The target is a PPOX class F420-dependent oxidoreductase from Chloroflexota: MTTLSRAEIDLFLAAPLLARIATVRPDGRPHIAPMWFWWDGTSMYMETPPDSVKANNLRSNPFCAVTVDITEGGLRFKSVILEGRAELLDDPVYARDMARRVYTKYLGEEGVRSPTPASMISNPHVIIKLTPSRILTYDGTRIGLAPIP

The starting design is a 74-residue minibinder: MRPLYRRYLEMADADTRRIQRAYDAVLASGSGDFAKLRMLADMLRGMKILIEYIYIKAASADEPDREKRGEPSQ

The two are predicted to dock like this:
């Protein structure tokens, strides 16, 4: 099968990979931005400044899509796409705690303790929570293509 | 680049230099404090990852659309 199981989705989204979130501007034009994220097995969490373009877009239109993917030189592509309605969570304590969790995933316990990420975490955040209504997956490692030399 | 991301890059650069100096000092001391060397190396790796993320965010032009349009005020 060229799809990921639930366990494989959880493993893939636990890795420190870059997500890309698509949102819709008030005038209908698309917006896409790279995001770090936390996946809890059910929902994806992404932190952003409260006045960011994506946060404003989601206030006017809560529908979004997120892709997380990897490739090996354009082959052996693997991806998870999440679609649904986002909820914006703006409790300052919760948002800062979630931001710290996200940063720790990518920077590690030691890296997150440096002054720069500490300053970034301490700034105001809103949390984009996406509980997907639809998950699309692809695992190109299962289609038998020749390995890259 | 937005002033915010430029400031973060300046801070991250300063942090990286400070951590590198601490790493070099422990190494030069001959103490054999491998736990501290590992901790500092992990911090340096984290700083490289963070710097790349700041550049990625800056390049994506993540700011309010009306402020970035370059159009007459409206």
């Amino acid at each position: 099968m060229t799809t990921l199981s639930r366990a494989e989705i959880d493993l893939f989204l636990a890795a420190p990979l870059l997500a890309r979130i698509a949102t819709v501007r008030p005038d209908g034009r698309p917006h896409i931005a790279p995001m770090w994220f936390w996946w809890d097995g059910t929902s994806m969490y992404m932190e952003t400044p409260p006045d960011s373009v994506k946060a404003n877009n989601l206030r006017s239109n809560p529908f979004c899509a997120v892709t997380v993917d990897i490739t090996e030189g354009g082959l052996r592509f693997k991806s998870v796409i999440l679609e649904g309605r986002a909820e914006l969570l703006d409790d300052p304590v919760y948002a800062r705690d979630m931001a710290r969790r996200v940063y720790t995933k990518y920077l590690g316990e030691e890296g997150v303790r440096s002054p720069t990420p500490a300053s970034m975490i301490s700034n105001p955040h809103v949390i984009i929570k996406l509980t997907p209504s639809r998950i699309l997956t692809y695992d190109g490692t299962r289609i038998g293509l020749a390995p890259i030399p | 680049m937005r002033p915010l991301y430029r400031r973060y890059l300046e801070m991250a650069d300063a942090d990286t230099r400070r951590i590198q100096r601490a790493y070099d000092a422990v190494l030069a001391s001959g103490s054999g404090d491998f736990a501290k060397l590992r901790m500092l190396a992990d911090m340096l790796r984290g700083m490289k990852i963070l710097i790349e993320y700041i550049y990625i965010k800056a390049a994506s032009a993540d700011e309010p659309d009306r402020e970035k349009r370059g159009e007459p005020s409206q």

The site combines a hydrophobic patch, including the target's Trp36, Tyr103, Leu107 and Met120, with polar surface around its Lys54. The binder's second helix lays Leu50 across that patch, while its first helix meets the target's Pro115, Thr116 and Asn123. All structures and outcomes here are computed, so real binding may differ. Each design makes one or two swaps in the best binder so far, the incumbent, and is compared with it.

Would asparagine in place of Asp62 mature the binder's affinity? No, predicted affinity stays flat. The second helix loses a salt bridge to the target's Lys54, and the neutral amide finds no lasting partner, which suggests that this bridge contributes little.

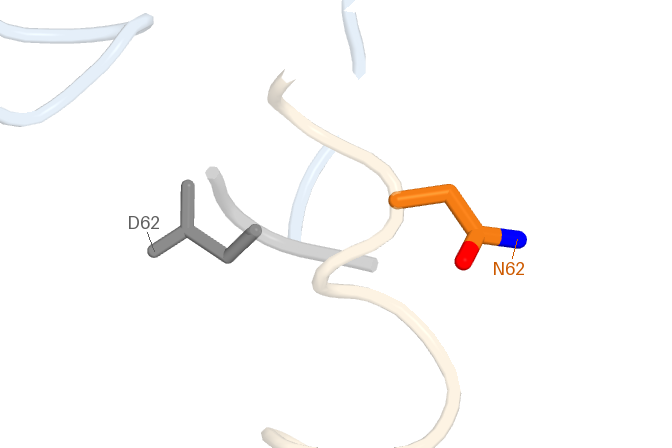
Asparagine in place of Asp62, with no target residue near enough to draw; close-ups show old side chains in gray, new ones in orange and target residues in blue. Here and below, any dashes link polar atoms that lie close in one sampled model; only those that persist from model to model count as bonds in the text.

Is a design with isoleucine in place of Pro64 and glutamate in place of Asp65 a stronger binder? No, it is predicted to be equivalent. Proline only grazes the target's Asp51 and Val53, whereas isoleucine rests against its Ser52. Position 65 remains unengaged, and the pose shifts, trading some contacts for others.

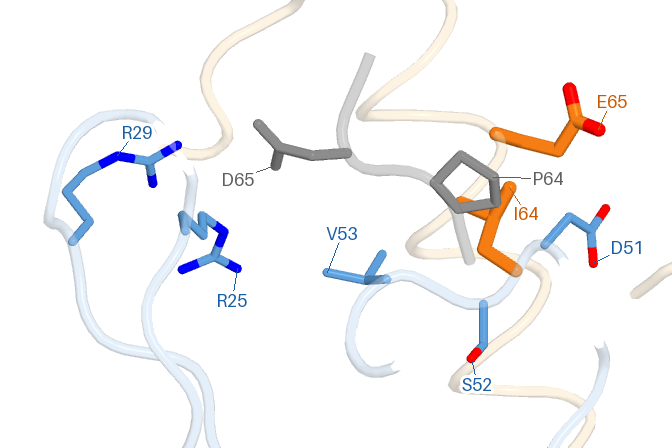
Isoleucine in place of Pro64 and glutamate in place of Asp65, with the target's Arg25, Arg29 and Asp51 to Val53.

Is complex formation favoured or disfavoured by serine in place of Asp62? Neither, according to the prediction. Like asparagine, serine gives up the bridge to the target's Lys54 without apparent cost.

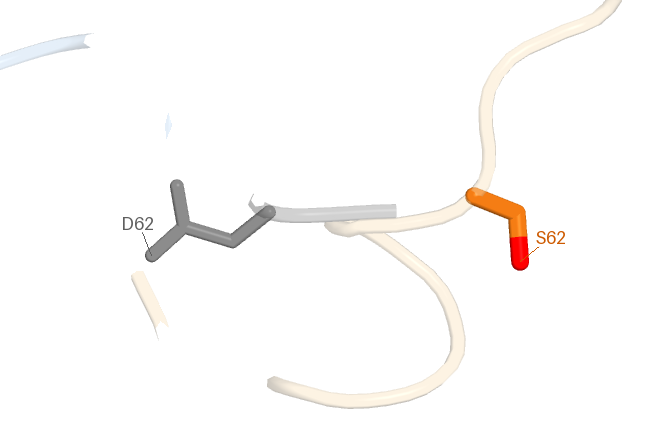
Serine in place of Asp62, with no target residue near enough to draw.

Does glutamate in place of Asp65, on its own, count as a gain, a loss or neutral? Neutral for predicted binding. The longer acid forms salt bridges with the target's Arg25 and Arg29, where aspartate has no stable contact. Competition from water may explain why they add so little.

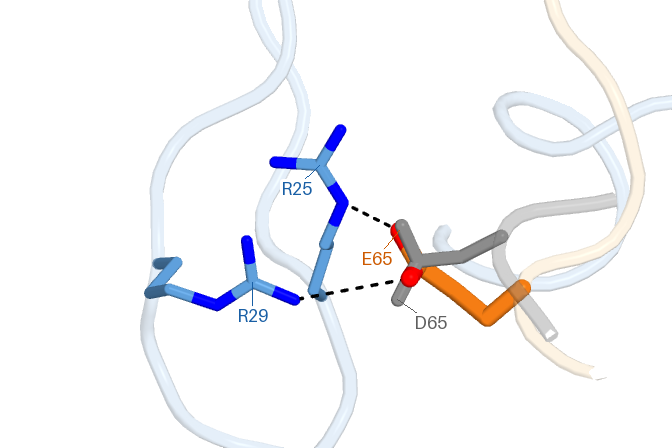
Glutamate in place of Asp65, with the target's Arg25 and Arg29.

Would methionine in place of Gly46 be an affinity-maturing swap? No, it erodes predicted affinity. Methionine presses against the target's Leu107 and Gly111, which glycine only skims, but the binder's Met39, Asp42 and Met43 all lose the target's Glu110. The extra bulk probably props this stretch of the second helix away.

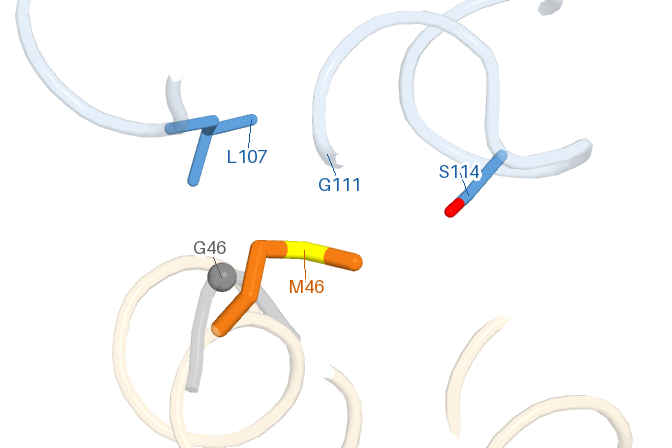
Methionine in place of Gly46, with the target's Leu107, Gly111 and Ser114.

Does a design with tryptophan in place of Ile49 and aspartate in place of Ser60 bind more strongly than the incumbent? Yes, it is predicted to be stronger, and it becomes the incumbent. Isoleucine lies against the target's Trp36 and Leu107, while the broad tryptophan ring reaches its Pro16 and Tyr106, both natural partners for an aromatic face.

Further along the helix, position 60 trades contact with the target's Pro34 for a salt bridge to its Lys54, taking over from the binder's Asp62. The pose shifts, and the binder's Tyr53 gains a hydrogen bond to the target's Glu47. Because the swaps arrive together, neither can claim the credit alone.

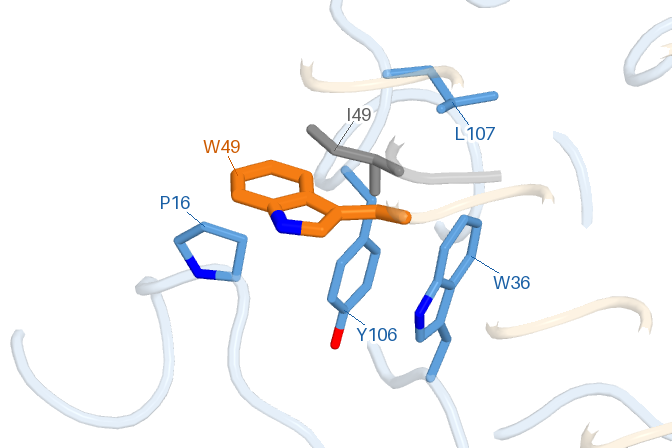
Tryptophan in place of Ile49, with the target's Pro16, Trp36, Tyr106 and Leu107.

Does arginine in place of Pro64 favour or disfavour the complex? It favours it in the prediction, and this design takes over as incumbent, keeping Trp49 and Asp60. Proline makes no lasting contact here. Arginine lies along the target's Asp51, Ser52, Val53 and Asn56, forming a salt bridge with the aspartate and a hydrogen bond with the asparagine.

The binder's Asp60 also gains a hydrogen bond to the backbone of the target's Val53. Arginine's reach and charge seem well matched to this polar edge, and removing proline may also help the binder's helix.

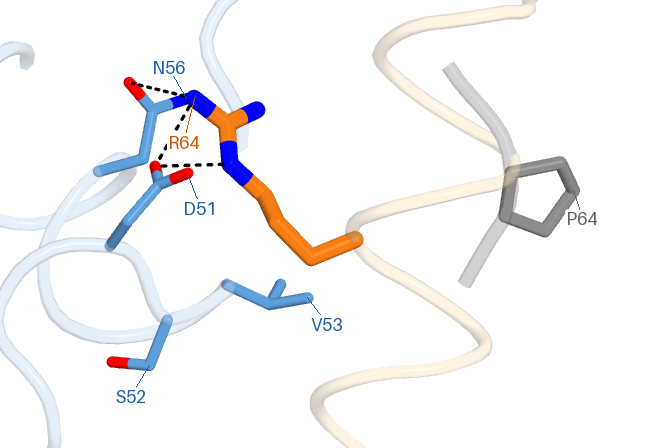
Arginine in place of Pro64, with the target's Asp51, Ser52, Val53 and Asn56.

Is glutamate in place of Ile54 a gain, a loss or neutral? A predicted loss. Both side chains touch the target's Met120, but a carboxylate is a poor companion for a greasy methionine. The binder's Tyr53 and Lys57 also lose their bonds to the target's Glu47, perhaps because the new acid disturbs the local balance of charge.

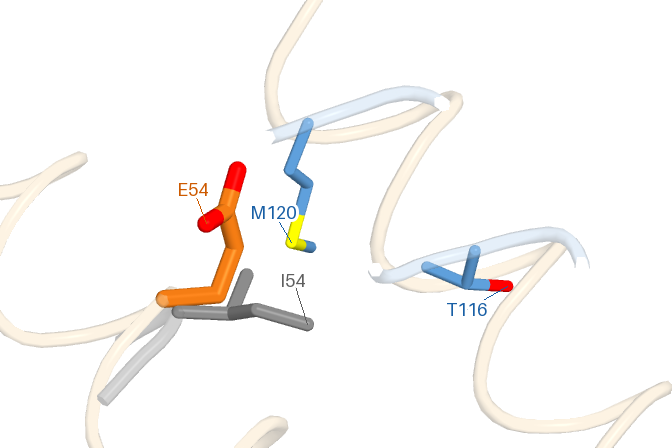
Glutamate in place of Ile54, with the target's Thr116 and Met120.

Would isoleucine in place of Glu67 mature affinity? No, computed affinity holds level. Glutamate leans on the target's Val53, while isoleucine only brushes that residue and Arg25. The binder's Arg64 exchanges its salt bridge with the target's Asp51 for a backbone hydrogen bond, and the binder's Arg2 picks up a bridge there, possibly compensating.

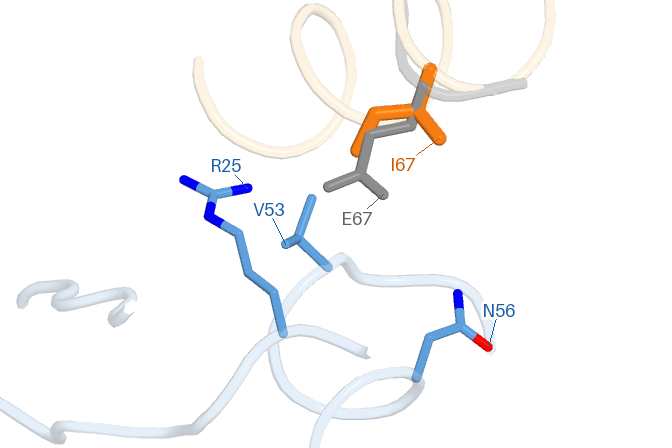
Isoleucine in place of Glu67, with the target's Arg25, Val53 and Asn56.

Is the binder stronger with tyrosine in place of Asp15 and valine in place of Trp49? No, it is predicted to be far weaker. On the first helix, aspartate hydrogen-bonds to both the backbone and side chain of the target's Thr116. Tyrosine merely rests on the target's Ser114 and Pro115, and the binder's Met11 lets go of Thr116 too.

Valine, meanwhile, touches the target's Trp36 instead of its Pro16 and Tyr106. Two separate footholds change at once, so the damage cannot be assigned to either.

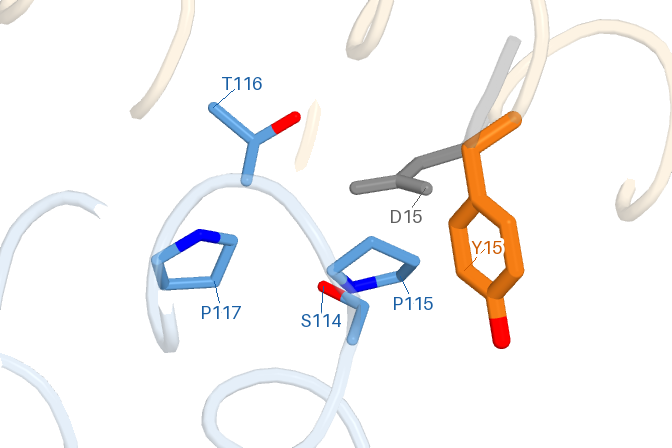
Tyrosine in place of Asp15, with the target's Ser114, Pro115, Thr116 and Pro117.

Is complex formation helped or hindered by aspartate in place of Glu63? Neither, as modelled. The shorter acid keeps a hydrogen bond to the target's His31 and contact with its Val53, but no longer bridges to its Arg25. That charge pair appears dispensable.

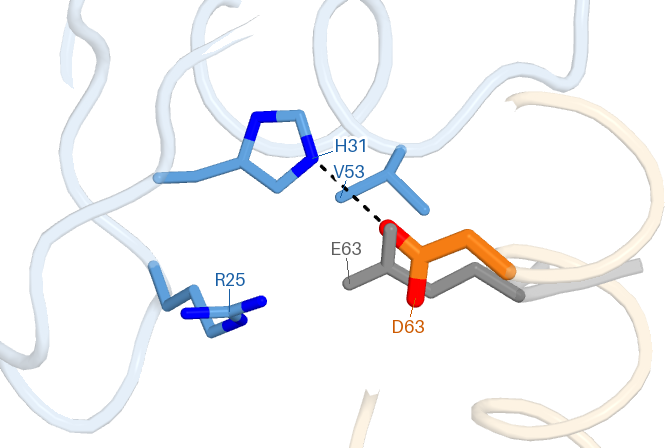
Aspartate in place of Glu63, with the target's Arg25, His31 and Val53.

Do serine in place of Tyr8 and valine in place of Lys57 add up to a gain, a loss or no change? A loss in predicted binding. Tyrosine covers the target's Ser119 and Met120 and hydrogen-bonds to its Asn123, whereas little serine hardly reaches the surface. Valine gives up lysine's salt bridge to the target's Glu47 and contact with its Met120, touching its Pro49 instead. Either swap could be responsible.

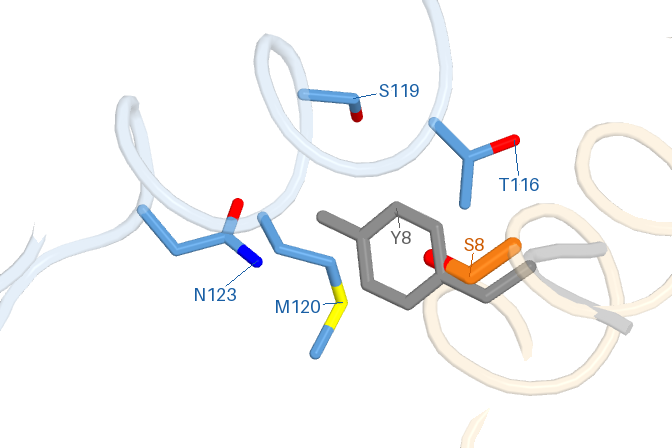
Serine in place of Tyr8, with the target's Thr116, Ser119, Met120 and Asn123.

Would serine in place of Tyr8 alone mature affinity? No, predicted affinity is essentially unchanged. The same tyrosine contacts vanish, and the binder's Met11 again picks up the target's Ser119. This points to the removal of the binder's Lys57 as the cause of the previous loss, either alone or combined with the missing tyrosine.

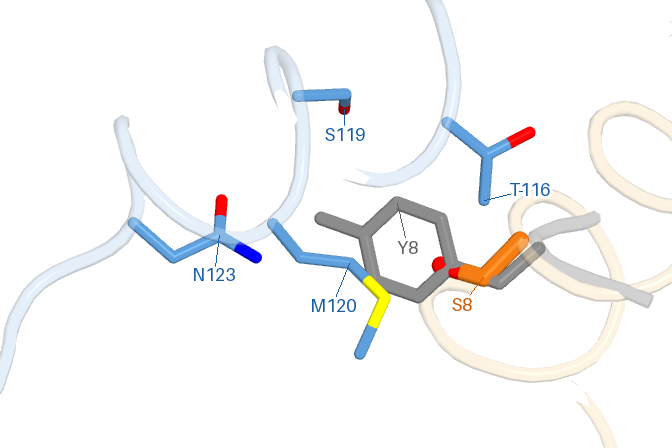
Serine in place of Tyr8 as a single swap, with the target's Thr116, Ser119, Met120 and Asn123.

Does asparagine in place of Asp60 make a stronger binder? No, an equivalent one in the prediction. The amide gives up the salt bridge to the target's Lys54 and the contacts with its Ser52 and Val53. As at position 62, pairing with that lysine seems optional, which hints that the earlier double gain owes more to the binder's Trp49.

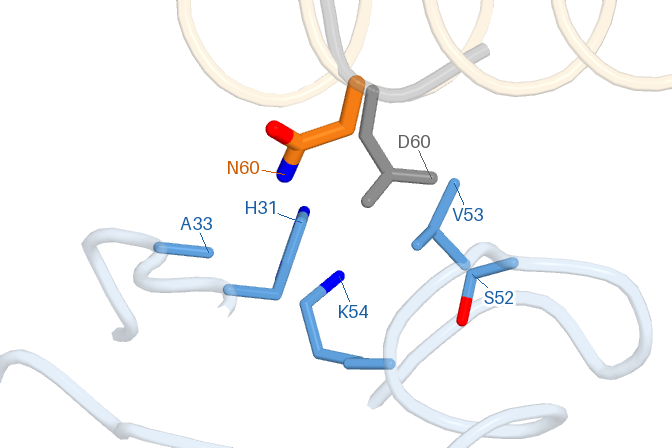
Asparagine in place of Asp60, with the target's His31, Ala33, Ser52, Val53 and Lys54.

Is the complex favoured by methionine in place of Ile56 together with arginine in place of Lys68? No, its formation is predicted to be unaffected. Methionine keeps contact with the target's Pro34 and adds its Leu18, while arginine preserves the salt bridge to its Asp51. Both swaps conserve the chemistry already there.

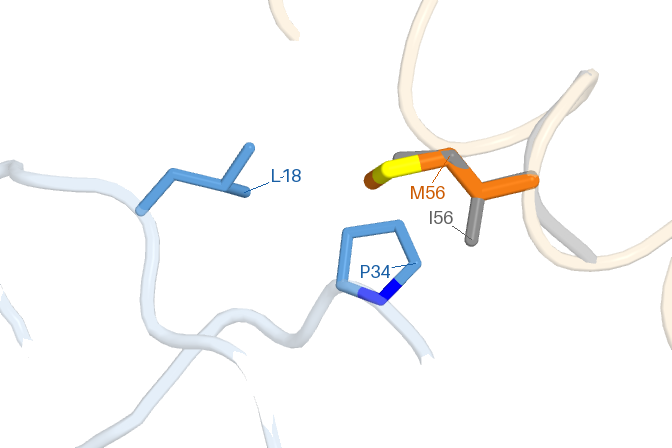
Methionine in place of Ile56, with the target's Leu18 and Pro34.

Is isoleucine in place of Leu4 a gain, a loss or neutral? Neutral, by computation. Early in the first helix, leucine only skims the target's Asn123 and isoleucine makes no consistent contact, so little is at stake.

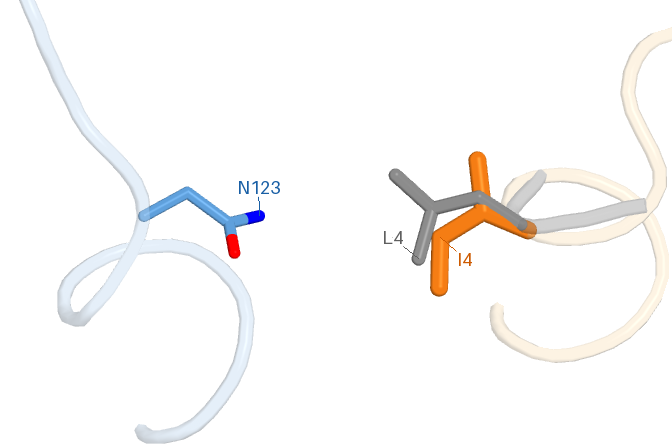
Isoleucine in place of Leu4, with the target's Asn123.

Would isoleucine in place of Tyr53 mature affinity? No, expected affinity stays about the same. Tyrosine touches the target's Met35, Trp36 and Tyr103 and hydrogen-bonds to its Glu47, while isoleucine retains only Trp36. The contacts do not explain why so much can go at so little cost.

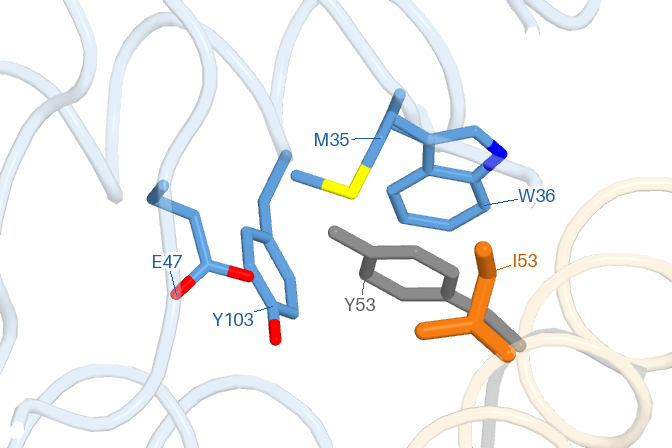
Isoleucine in place of Tyr53, with the target's Met35, Trp36, Glu47 and Tyr103.

Does a design with phenylalanine in place of Ile54 and histidine in place of Arg64 outdo the incumbent? No, its predicted binding is far weaker. Phenylalanine still meets the target's Met120, though its ring may crowd the spot. Histidine, shorter and mostly uncharged, stays against the target's Asp51 to Val53 but loses arginine's salt bridge and its hold on Asn56. The binder's Lys68 also loses its bridge to the target's Asp51. The two swaps' shares cannot be separated.

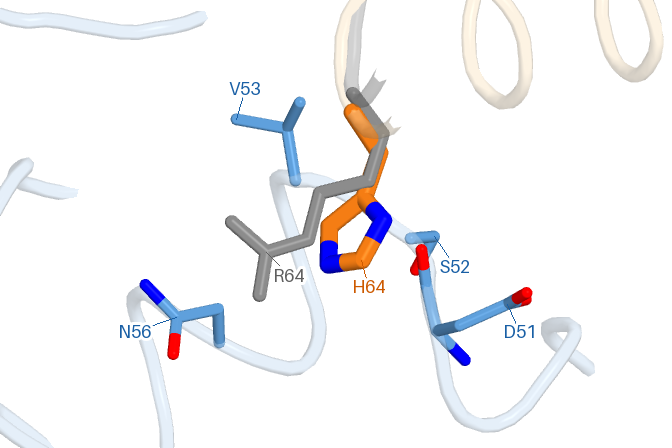
Histidine in place of Arg64, with the target's Asp51, Ser52, Val53 and Asn56.

The best design overall carries Trp49, Asp60 and Arg64. It has a confidently modelled interface and is predicted to bind far better than the start: MRPLYRRYLEMADADTRRIQRAYDAVLASGSGDFAKLRMLADMLRGMKWLIEYIYIKAADADERDREKRGEPSQ

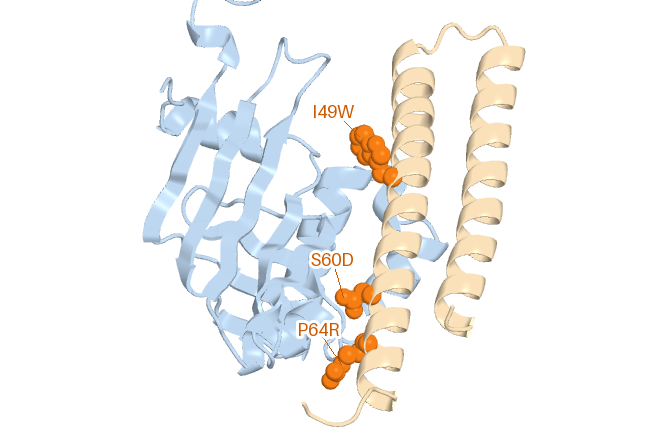
The whole final complex, with the target in pale blue, the binder in pale orange and the side chains that differ from the start as orange spheres.

For this target, the predictions favour a hydrophobic centre flanked by polar anchors. The binder's Leu50, never swapped, spans the patch around the target's Trp36 and Met120. Beside it, the best choices seen are tryptophan at binder position 49 against the target's Pro16 and Tyr106, isoleucine at 54 against its Met120, and tiny glycine at 46. The clearest single gain is arginine at 64, facing the target's Asp51 and Asn56. The binder's Asp15 and Lys57, bonded to the target's Thr116 and Glu47 respectively, look worth keeping, although each is changed only as part of a pair.

The predictions disfavour bulk at binder position 46 and an acid at 54, as well as the pairings of Tyr15 with Val49, Ser8 with Val57, and Phe54 with His64. Positions 4, 8, 53 and 67 tolerate the swaps tried, and salt bridges to the target's Arg25, Arg29 and Lys54 come and go with little effect on predicted binding.